Changing a minibinder against a bacterial aldolase

The target is 4-hydroxy-4-methyl-2-oxoglutarate aldolase from Gammaproteobacteria.

Target sequence: MNTPDISDHYPNLPYLNGFISYGQIHRLAGELQTVYCPDDNSKVKSLLQSNGTGKVLFIDGQASNKVALLGDILATKAIKNNWLGIIVNGCVRDVEILRELPLCIFALGACPKKSSKKDRGEVGIPLKIQGININNGYWAYGDLNGILISKNELSF

Starting binder sequence: MAGMLRGELLLMVMILLADVDDATDSLEPKDKKEYKRAKRLYKALRKAKSAKEFIRRAYKLSEVLKKFGYEFLIKMTDELEKEFKKAGLN

Predicted complex (target, then binder):
């Protein structure tokens, strides 16, 4: 069931717009692991090196276009550790490589500059994205139409 | 077959580079230098404009990654070269 069909079944679900698909896979559905990243992807690296089975990583870079929070190596770690996908509220880089990776990656854009590595950021805190509250453990359903957010796993 | 095997080799190299990256803090300076060289060779491999050039660059990269214990990449490159020849690609 694609996101328009889900939205028709659950018309009150909040949604996110403006995300672009950068990976080879254009669809994700899973429980969110949230992370707050103030132009520093140290916490992204820590998370993607750990087991991600059944999870989608939601990276809140506050829509910054000043650095990339994800590149080819970290995206490959997501594959190695069974992450279902990655959503970046910010930018990515290495897009020529990301496009060939068997992973769903959504982001707002591309930026050539790497982020700081000063161990900044916060794992699992509540986020507010495009006016929508997104807590750790919520669910995301995303494809080329957009990203739906749900407090709980949806039944179909 | 040749296109699918090319893609599998490229993905395998990325996975091996990510494995080495997991251990970069514990690598000796010489090995960090070789890791950086492997990353440059991977980018060059992706830019190869012919089957012959792709195979040449794949062997060069496999030689570097052999230092990290990944010598099976040589066998994968051998098999890809056979598939290129079967397909009449140079």
């Amino acid at each position: 069931m694609n996101t328009p069909d889900i939205s028709d079944h659950y018309p009150n679900l909040p949604y996110l717009n403006g995300f672009i698909s950068y990976g080879q896979i254009h669809r994700l559905a899973g429980e969110l692991q949230t992370v707050y990243c103030p132009d520093d992807n140290s916490k992204v690296k820590s998370l993607l090196q750990s087991n991600g089975t059944g999870k989608v990583l939601f990276i809140d870079g506050q829509a910054s276009n000043k650095v990339a929070l994800l590149g080819d190596i970290l995206a490959t770690k997501a594959i190695k550790n069974n992450w279902l996908g990655i959503i970046v509220n910010g930018c990515v880089r290495d897009v020529e490589i990301l496009r060939e990776l068997p992973l769903c990656i959504f982001a707002l854009g591309a930026c050539p500059k790497k982020s700081s590595k000063k161990d900044r950021g916060e794992v699992g805190i509540p986020l507010k994205i495009q006016g929508i509250n997104i807590n750790n453990g919520y669910w995301a359903y995303g494809d080329l139409n957009g990203i739906l957010i749900s407090k709980n796993e949806l039944s179909f | 077959m040749a296109g699918m095997l090319r893609g599998e080799l490229l993905l395998m190299v990325m996975i091996l580079l990510a494995d080495v990256d997991d251990a970069t803090d514990s690598l000796e300076p010489k090995d960090k230098k070789e890791y950086k060289r492997a990353k440059r060779l991977y980018k060059a491999l992706r830019k190869a404009k012919s089957a012959k050039e792709f195979i040449r660059r794949a062997y060069k990269l496999s030689e570097v990654l052999k230092k990290f214990g990944y010598e099976f990449l040589i066998k994968m490159t051998d098999e890809l070269e056979k598939e290129f020849k079967k397909a009449g690609l140079n």

All structures and outcomes here are computed predictions, not experimental measurements.

Q: Compared with the starting binder, our working design, does p.Leu11Val + p.Asp22Glu improve binding?

A: No, predicted binding declines sharply. In the binder's first helix, Leu11 rests against target Pro102, while Asp22 forms salt bridges with target Lys77 and Lys80. Valine shortens one side chain and glutamate lengthens the other, so reach may matter even when chemical character is preserved.

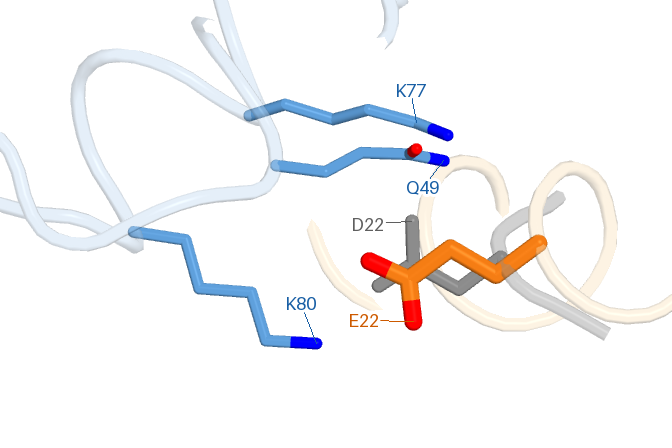
The p.Asp22Glu change, with the old side chain gray, the new one orange, and target Gln49, Lys77 and Lys80 blue. In every panel, a dashed line is a polar contact in that particular model; a bond that most other predictions lack is treated as absent in the text.

Q: If the binder carries p.Leu11Tyr + p.Met14Asn, does binding get stronger?

A: No, it is predicted to weaken greatly. Binder Met14, also in the first helix, lies against target Asp72, Thr76 and Ile97. Short, polar asparagine may cover that patch poorly, and tyrosine may crowd target Pro102. The variant cannot be placed reliably on the target, so both explanations are inferences.

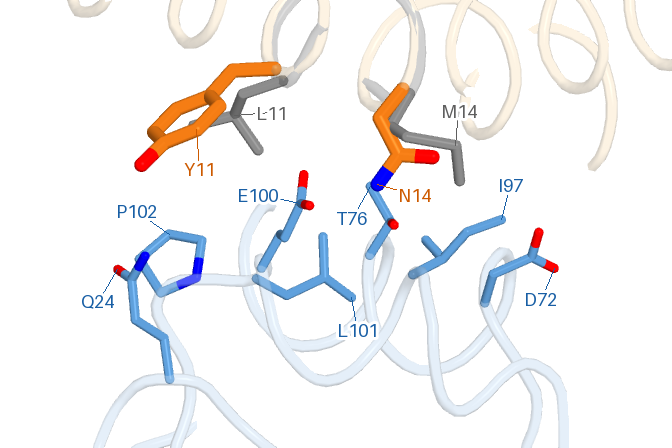
Changes p.Leu11Tyr + p.Met14Asn overlaid on the earlier pose, near target Asp72, Thr76, Ile97 and Pro102.

Q: For p.Met14Tyr + p.Asp19Glu, which way does binding move?

A: Steeply downward, in the prediction. A rigid ring replaces the flexible methionine beside target Thr76 and may not fit. Binder Asp19 pairs with target Lys80, and glutamate keeps the charge but carries it farther out. Either change could be responsible.

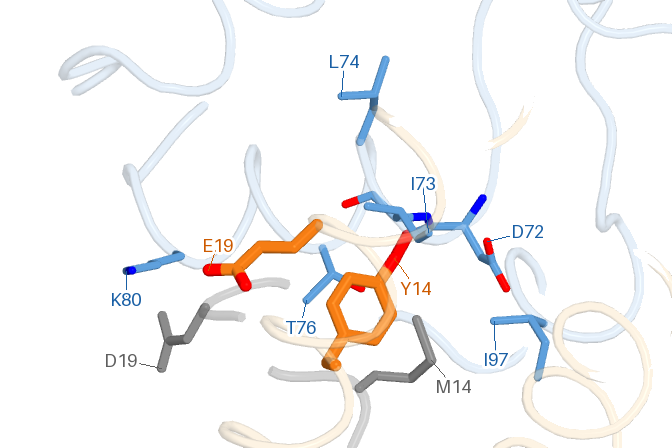
Changes p.Met14Tyr + p.Asp19Glu with target Asp72, Thr76, Lys80 and Ile97.

Q: Does p.Ala18Arg + p.Asp19Ala improve on the working design?

A: No, modelled binding falls a long way. Binder Ala18 sets its methyl group against target Thr76, where arginine probably lacks room and brings positive charge toward nearby lysines. Alanine at binder position 19 also removes the acid that pairs with target Lys80.

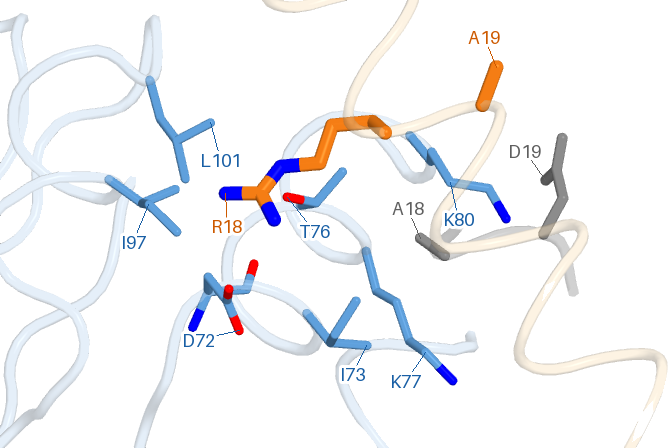
Changes p.Ala18Arg + p.Asp19Ala overlaid on the earlier pose, near target Thr76, Lys77 and Lys80.

Q: Would p.Asp21Pro + p.Arg46Val strengthen binding?

A: No, binding is expected to be much weaker. Binder Asp21 forms salt bridges with target Lys45 and Lys77 and touches Ile73. From the second helix, binder Arg46 pairs with target Glu100, touches Ile97 and hydrogen bonds to the Glu96 backbone. Both charges disappear, and proline may also distort the first helix.

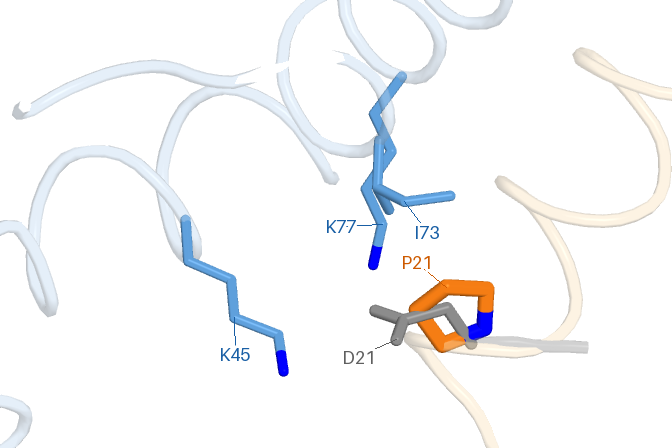
The p.Asp21Pro change overlaid on the earlier pose, near target Lys45, Ile73 and Lys77.

Q: In which direction does p.Met14Glu + p.Ala18Val take binding?

A: Downward: computed binding deteriorates severely. In the existing arrangement, glutamate would put a negative charge beside target Asp72 and nonpolar Ile97. Valine adds a branch next to target Thr76 and suits helices less well than alanine. Both are plausible costs.

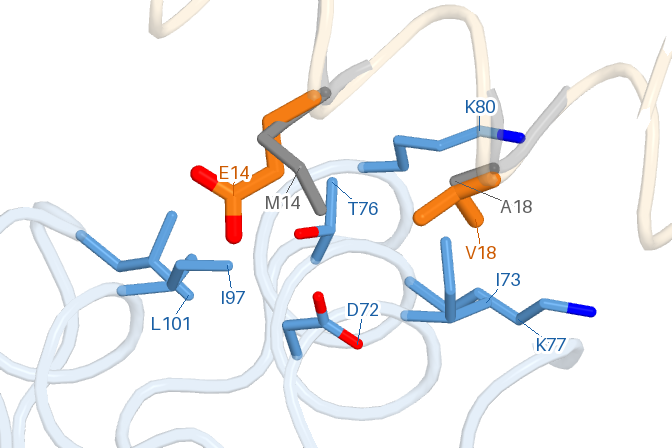
Changes p.Met14Glu + p.Ala18Val overlaid on the earlier pose, near target Asp72, Thr76 and Ile97.

Q: Is binding better with p.Leu11Ala + p.Asp19Pro than with the working design?

A: No, it is predicted to be far worse. Alanine probably falls short of target Pro102. Proline cannot pair with target Lys80, and it lacks the backbone amide hydrogen that holds a helical turn together, so neighbouring contacts may suffer too.

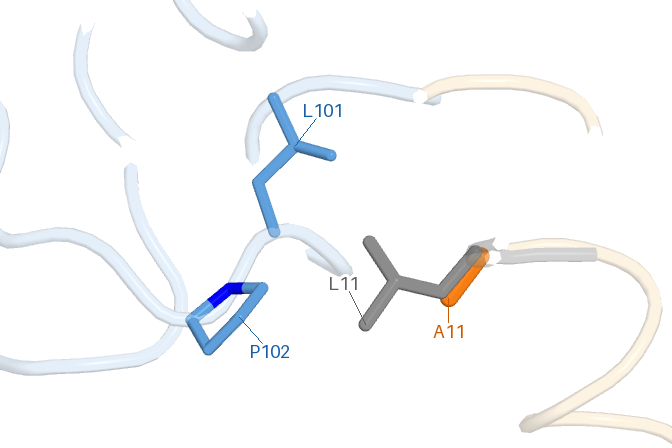
The p.Leu11Ala change overlaid on the earlier pose, near target Leu101 and Pro102.

Q: With p.Asp22Ala + p.Arg46Tyr, would the binder hold more tightly?

A: No, its predicted hold loosens greatly. Neither new side chain is charged, so the salt bridges from these positions to target Lys77, Lys80 and Glu100 cannot form. Charge pairing seems important, though the two losses cannot be separated.

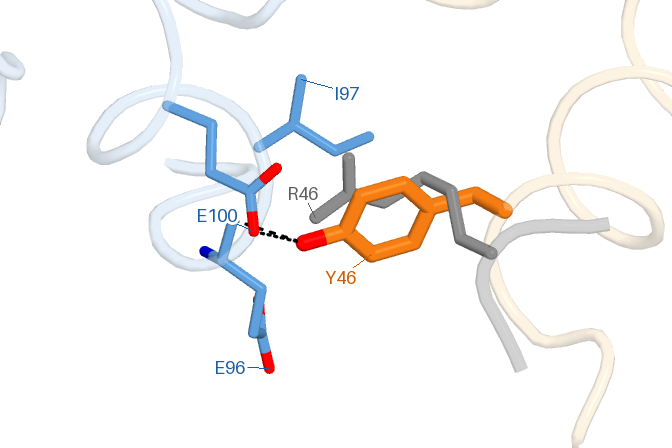
The p.Arg46Tyr change with target Glu96, Ile97 and Glu100.

Q: For p.Gly3His + p.Asp19Asn, which way does binding move?

A: Upward: predicted binding improves, and both changes enter the working design. Binder Asn19 replaces the salt bridge to target Lys80 with a hydrogen bond. A neutral group of similar size may keep that contact while easing repulsion among the helix's acids. Binder position 3, in a loop, makes no lasting target contact before or after, but an indirect contribution remains possible.

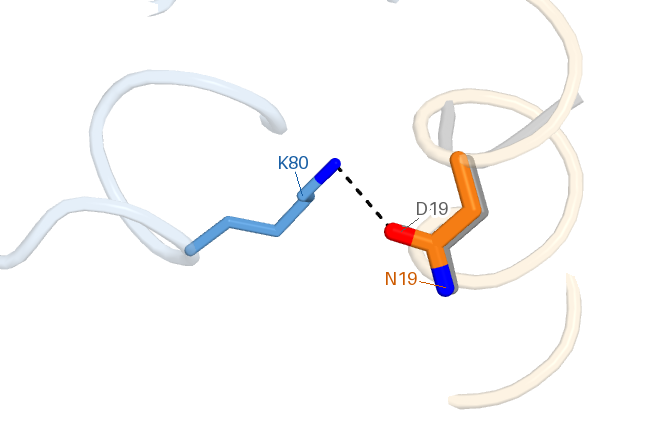
The p.Asp19Asn change with target Lys80.

Q: Against this updated working design, does p.Met14Trp + p.Asp22Gln improve binding?

A: No, modelled binding declines steeply. Binder Met14 now nestles against target Asp72, Ile73 and Thr76, where tryptophan may be too bulky. Glutamine at binder position 22 can form hydrogen bonds, but cannot replace the salt bridges to target Lys77 and Lys80.

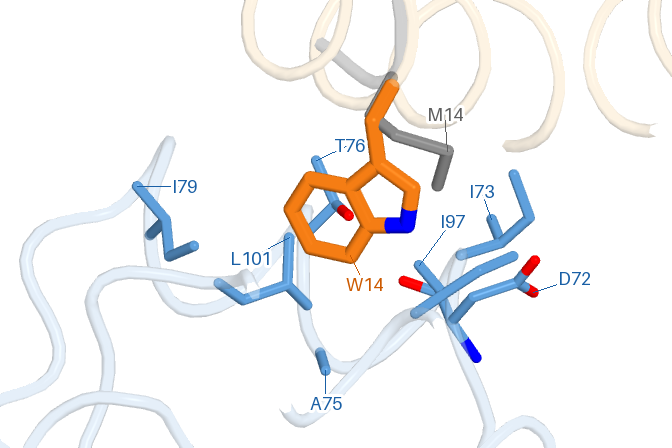
The p.Met14Trp change overlaid on the earlier pose, near target Asp72, Ile73 and Thr76.

Q: If the binder carries p.Leu11Met + p.Tyr59Arg, does binding strengthen?

A: No, it weakens greatly in the prediction. Methionine stays nonpolar but lacks the branched shape leucine presents to target Pro102. Binder Tyr59, in the third helix, has no consistent target contact, so replacing it might instead disturb the binder's fold. The contacts do not settle the cause.

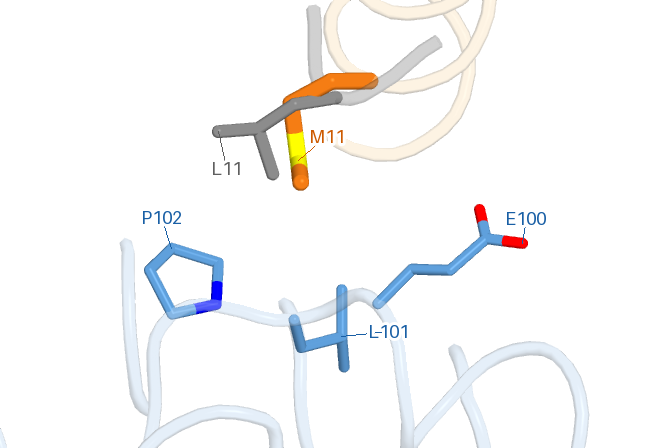
The p.Leu11Met change with target Glu100, Leu101 and Pro102.

Q: What direction does binding take with p.Ile15Gln + p.Ala18Leu?

A: Downward, by a large computed margin. Binder Ile15 leans on target Lys80, and glutamine offers less nonpolar surface for the lysine's carbon chain. Leucine may crowd target Thr76, which would fit the results with arginine and valine at binder position 18.

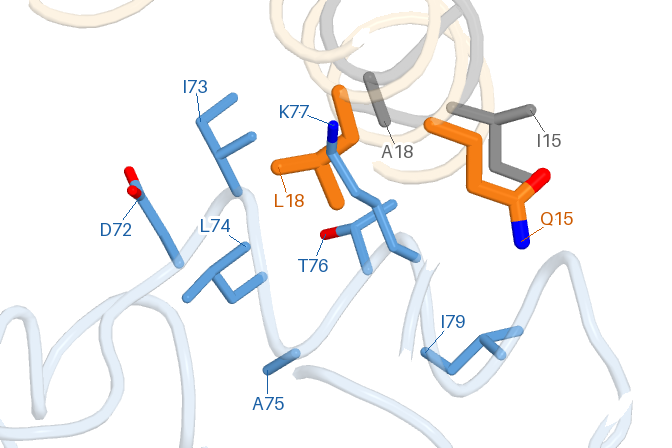
Changes p.Ile15Gln + p.Ala18Leu overlaid on the earlier pose, near target Ile73, Thr76, Lys77 and Ile79.

Q: Does p.Asp22Gln + p.Tyr42Trp bind better than the working design?

A: No, it is predicted to bind far less well. Binder Tyr42, in the second helix, only grazes target Ile97. Losing the charge facing target Lys77 and Lys80 seems the likelier cause, although the larger ring could also interfere.

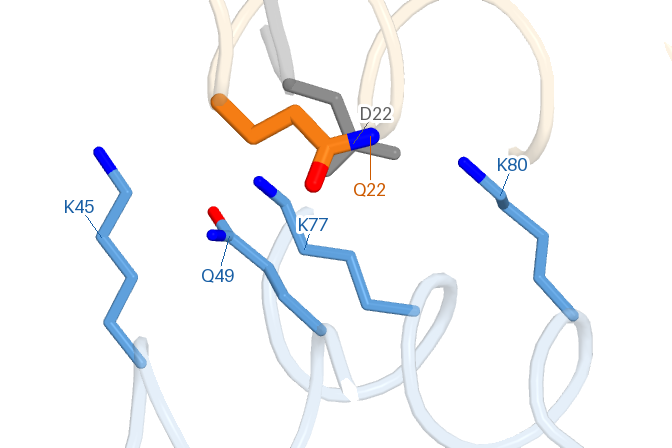
The p.Asp22Gln change overlaid on the earlier pose, near target Lys45, Gln49, Lys77 and Lys80.

Q: Would p.Ile15Met + p.Pro29Thr make binding stronger?

A: Yes, predicted binding strengthens, and the working design takes both changes. Binder Met15 keeps the contact with target Lys80 and also reaches Thr76 and Ile79, plausibly because its chain is longer and more flexible. Binder position 29 has no persistent target contact in either form, but removing proline may relax the first helix, so neither change earns sole credit.

Contacts shift elsewhere too. Binder Arg6 gains a salt bridge with target Glu100, binder Leu10 meets the same glutamate, and binder Met14 regains target Ile97. Meanwhile, binder Asp21 loses its bridge to target Lys45, and binder Arg46 leaves target Ile97 and the Glu96 backbone.

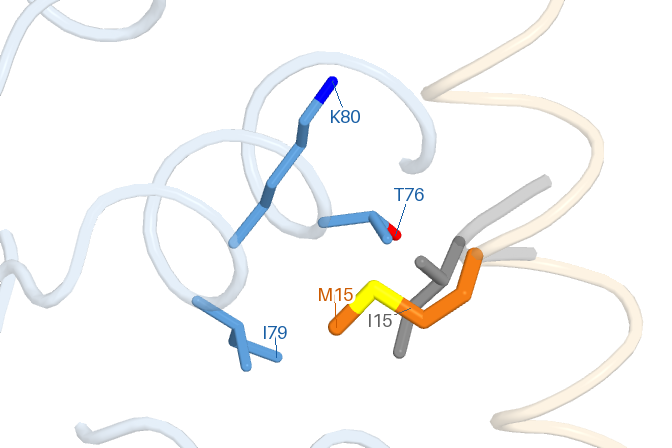
The p.Ile15Met change with target Thr76, Ile79 and Lys80.

Q: On this new background, which way does p.Met14Trp + p.Asp22Gln move binding?

A: Downward again: modelled binding deteriorates sharply. Binder Asp22 now lies against target Lys77 as well as bridging to it and Lys80. The adjusted interface apparently still cannot tolerate losing that acid while taking on a large ring beside target Asp72, Thr76 and Ile97.

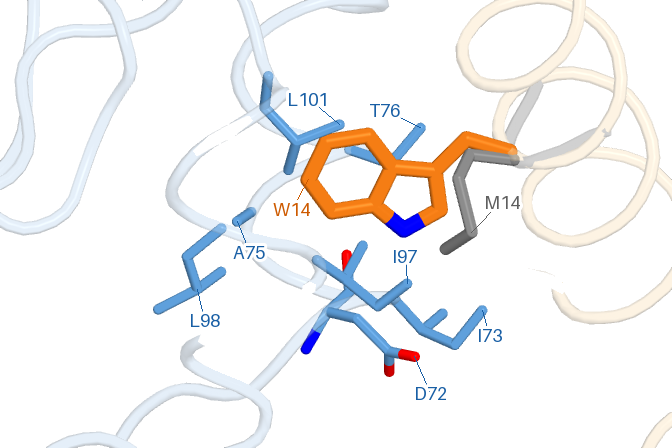
The p.Met14Trp change overlaid on the earlier pose, near target Asp72, Thr76 and Ile97.

Q: Compared with the working design, does p.Met14Gln + p.Arg40Lys improve binding?

A: No, predicted binding drops heavily. Binder Arg40, in the second helix, has no stable target contact, and lysine preserves its charge. Suspicion therefore falls on glutamine, which is close to methionine in length but perhaps too polar for the patch around target Thr76 and Ile97.

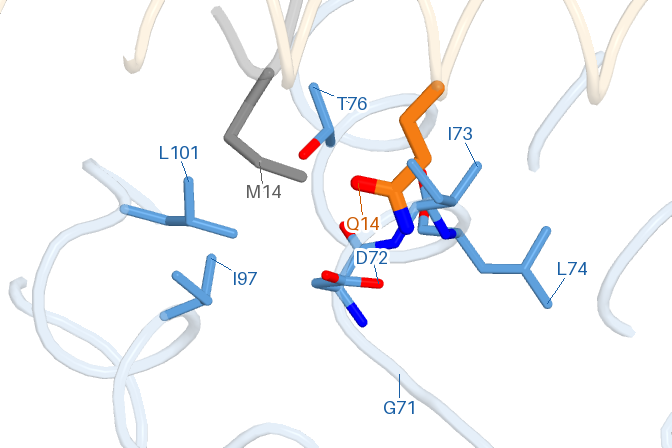
The p.Met14Gln change overlaid on the earlier pose, near target Asp72, Thr76 and Ile97.

The best design overall carries p.Gly3His + p.Ile15Met + p.Asp19Asn + p.Pro29Thr. It is predicted to bind far better than the starting binder, and its interface is modelled with confidence.

Final binder sequence: MAHMLRGELLLMVMMLLANVDDATDSLETKDKKEYKRAKRLYKALRKAKSAKEFIRRAYKLSEVLKKFGYEFLIKMTDELEKEFKKAGLN

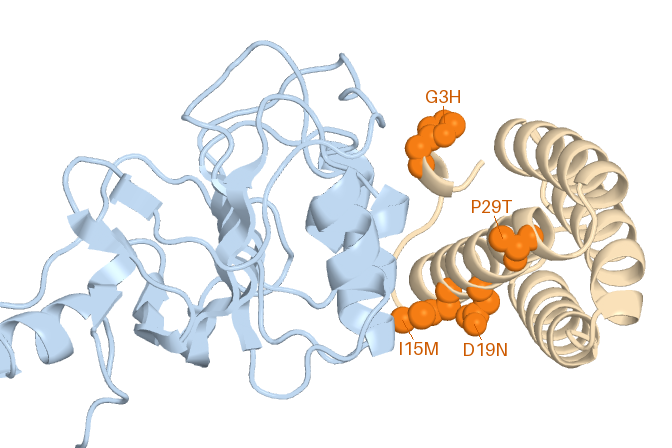
The whole final complex, with the target pale blue, the binder pale orange, and side chains that differ from the start as orange spheres.

The predictions favor a binder helix with a largely nonpolar face. Binder Leu10 covers target Ile97 and Glu100, Leu11 meets target Pro102, and Leu17 meets target Ile73. Flexible Met14 and Met15, together with small Ala18, surround target Thr76.

Around that face, they favor matching polar groups. Binder Asp21 pairs with target Lys77, Asp22 with target Lys77 and Lys80, and Asp25 with target Lys45, while neutral Asn19 suffices for a hydrogen bond to target Lys80. Binder Arg6 and Arg46 pair with target Glu100 and Asp72, respectively.

In the binder, the predictions discourage replacing Leu11, putting aromatic or polar residues at 14, enlarging Ala18, changing the length or charge of Asp22, removing the charge at 46, and placing proline at 19 or 21. Because every variant combines two changes, these warnings describe patterns rather than isolated effects.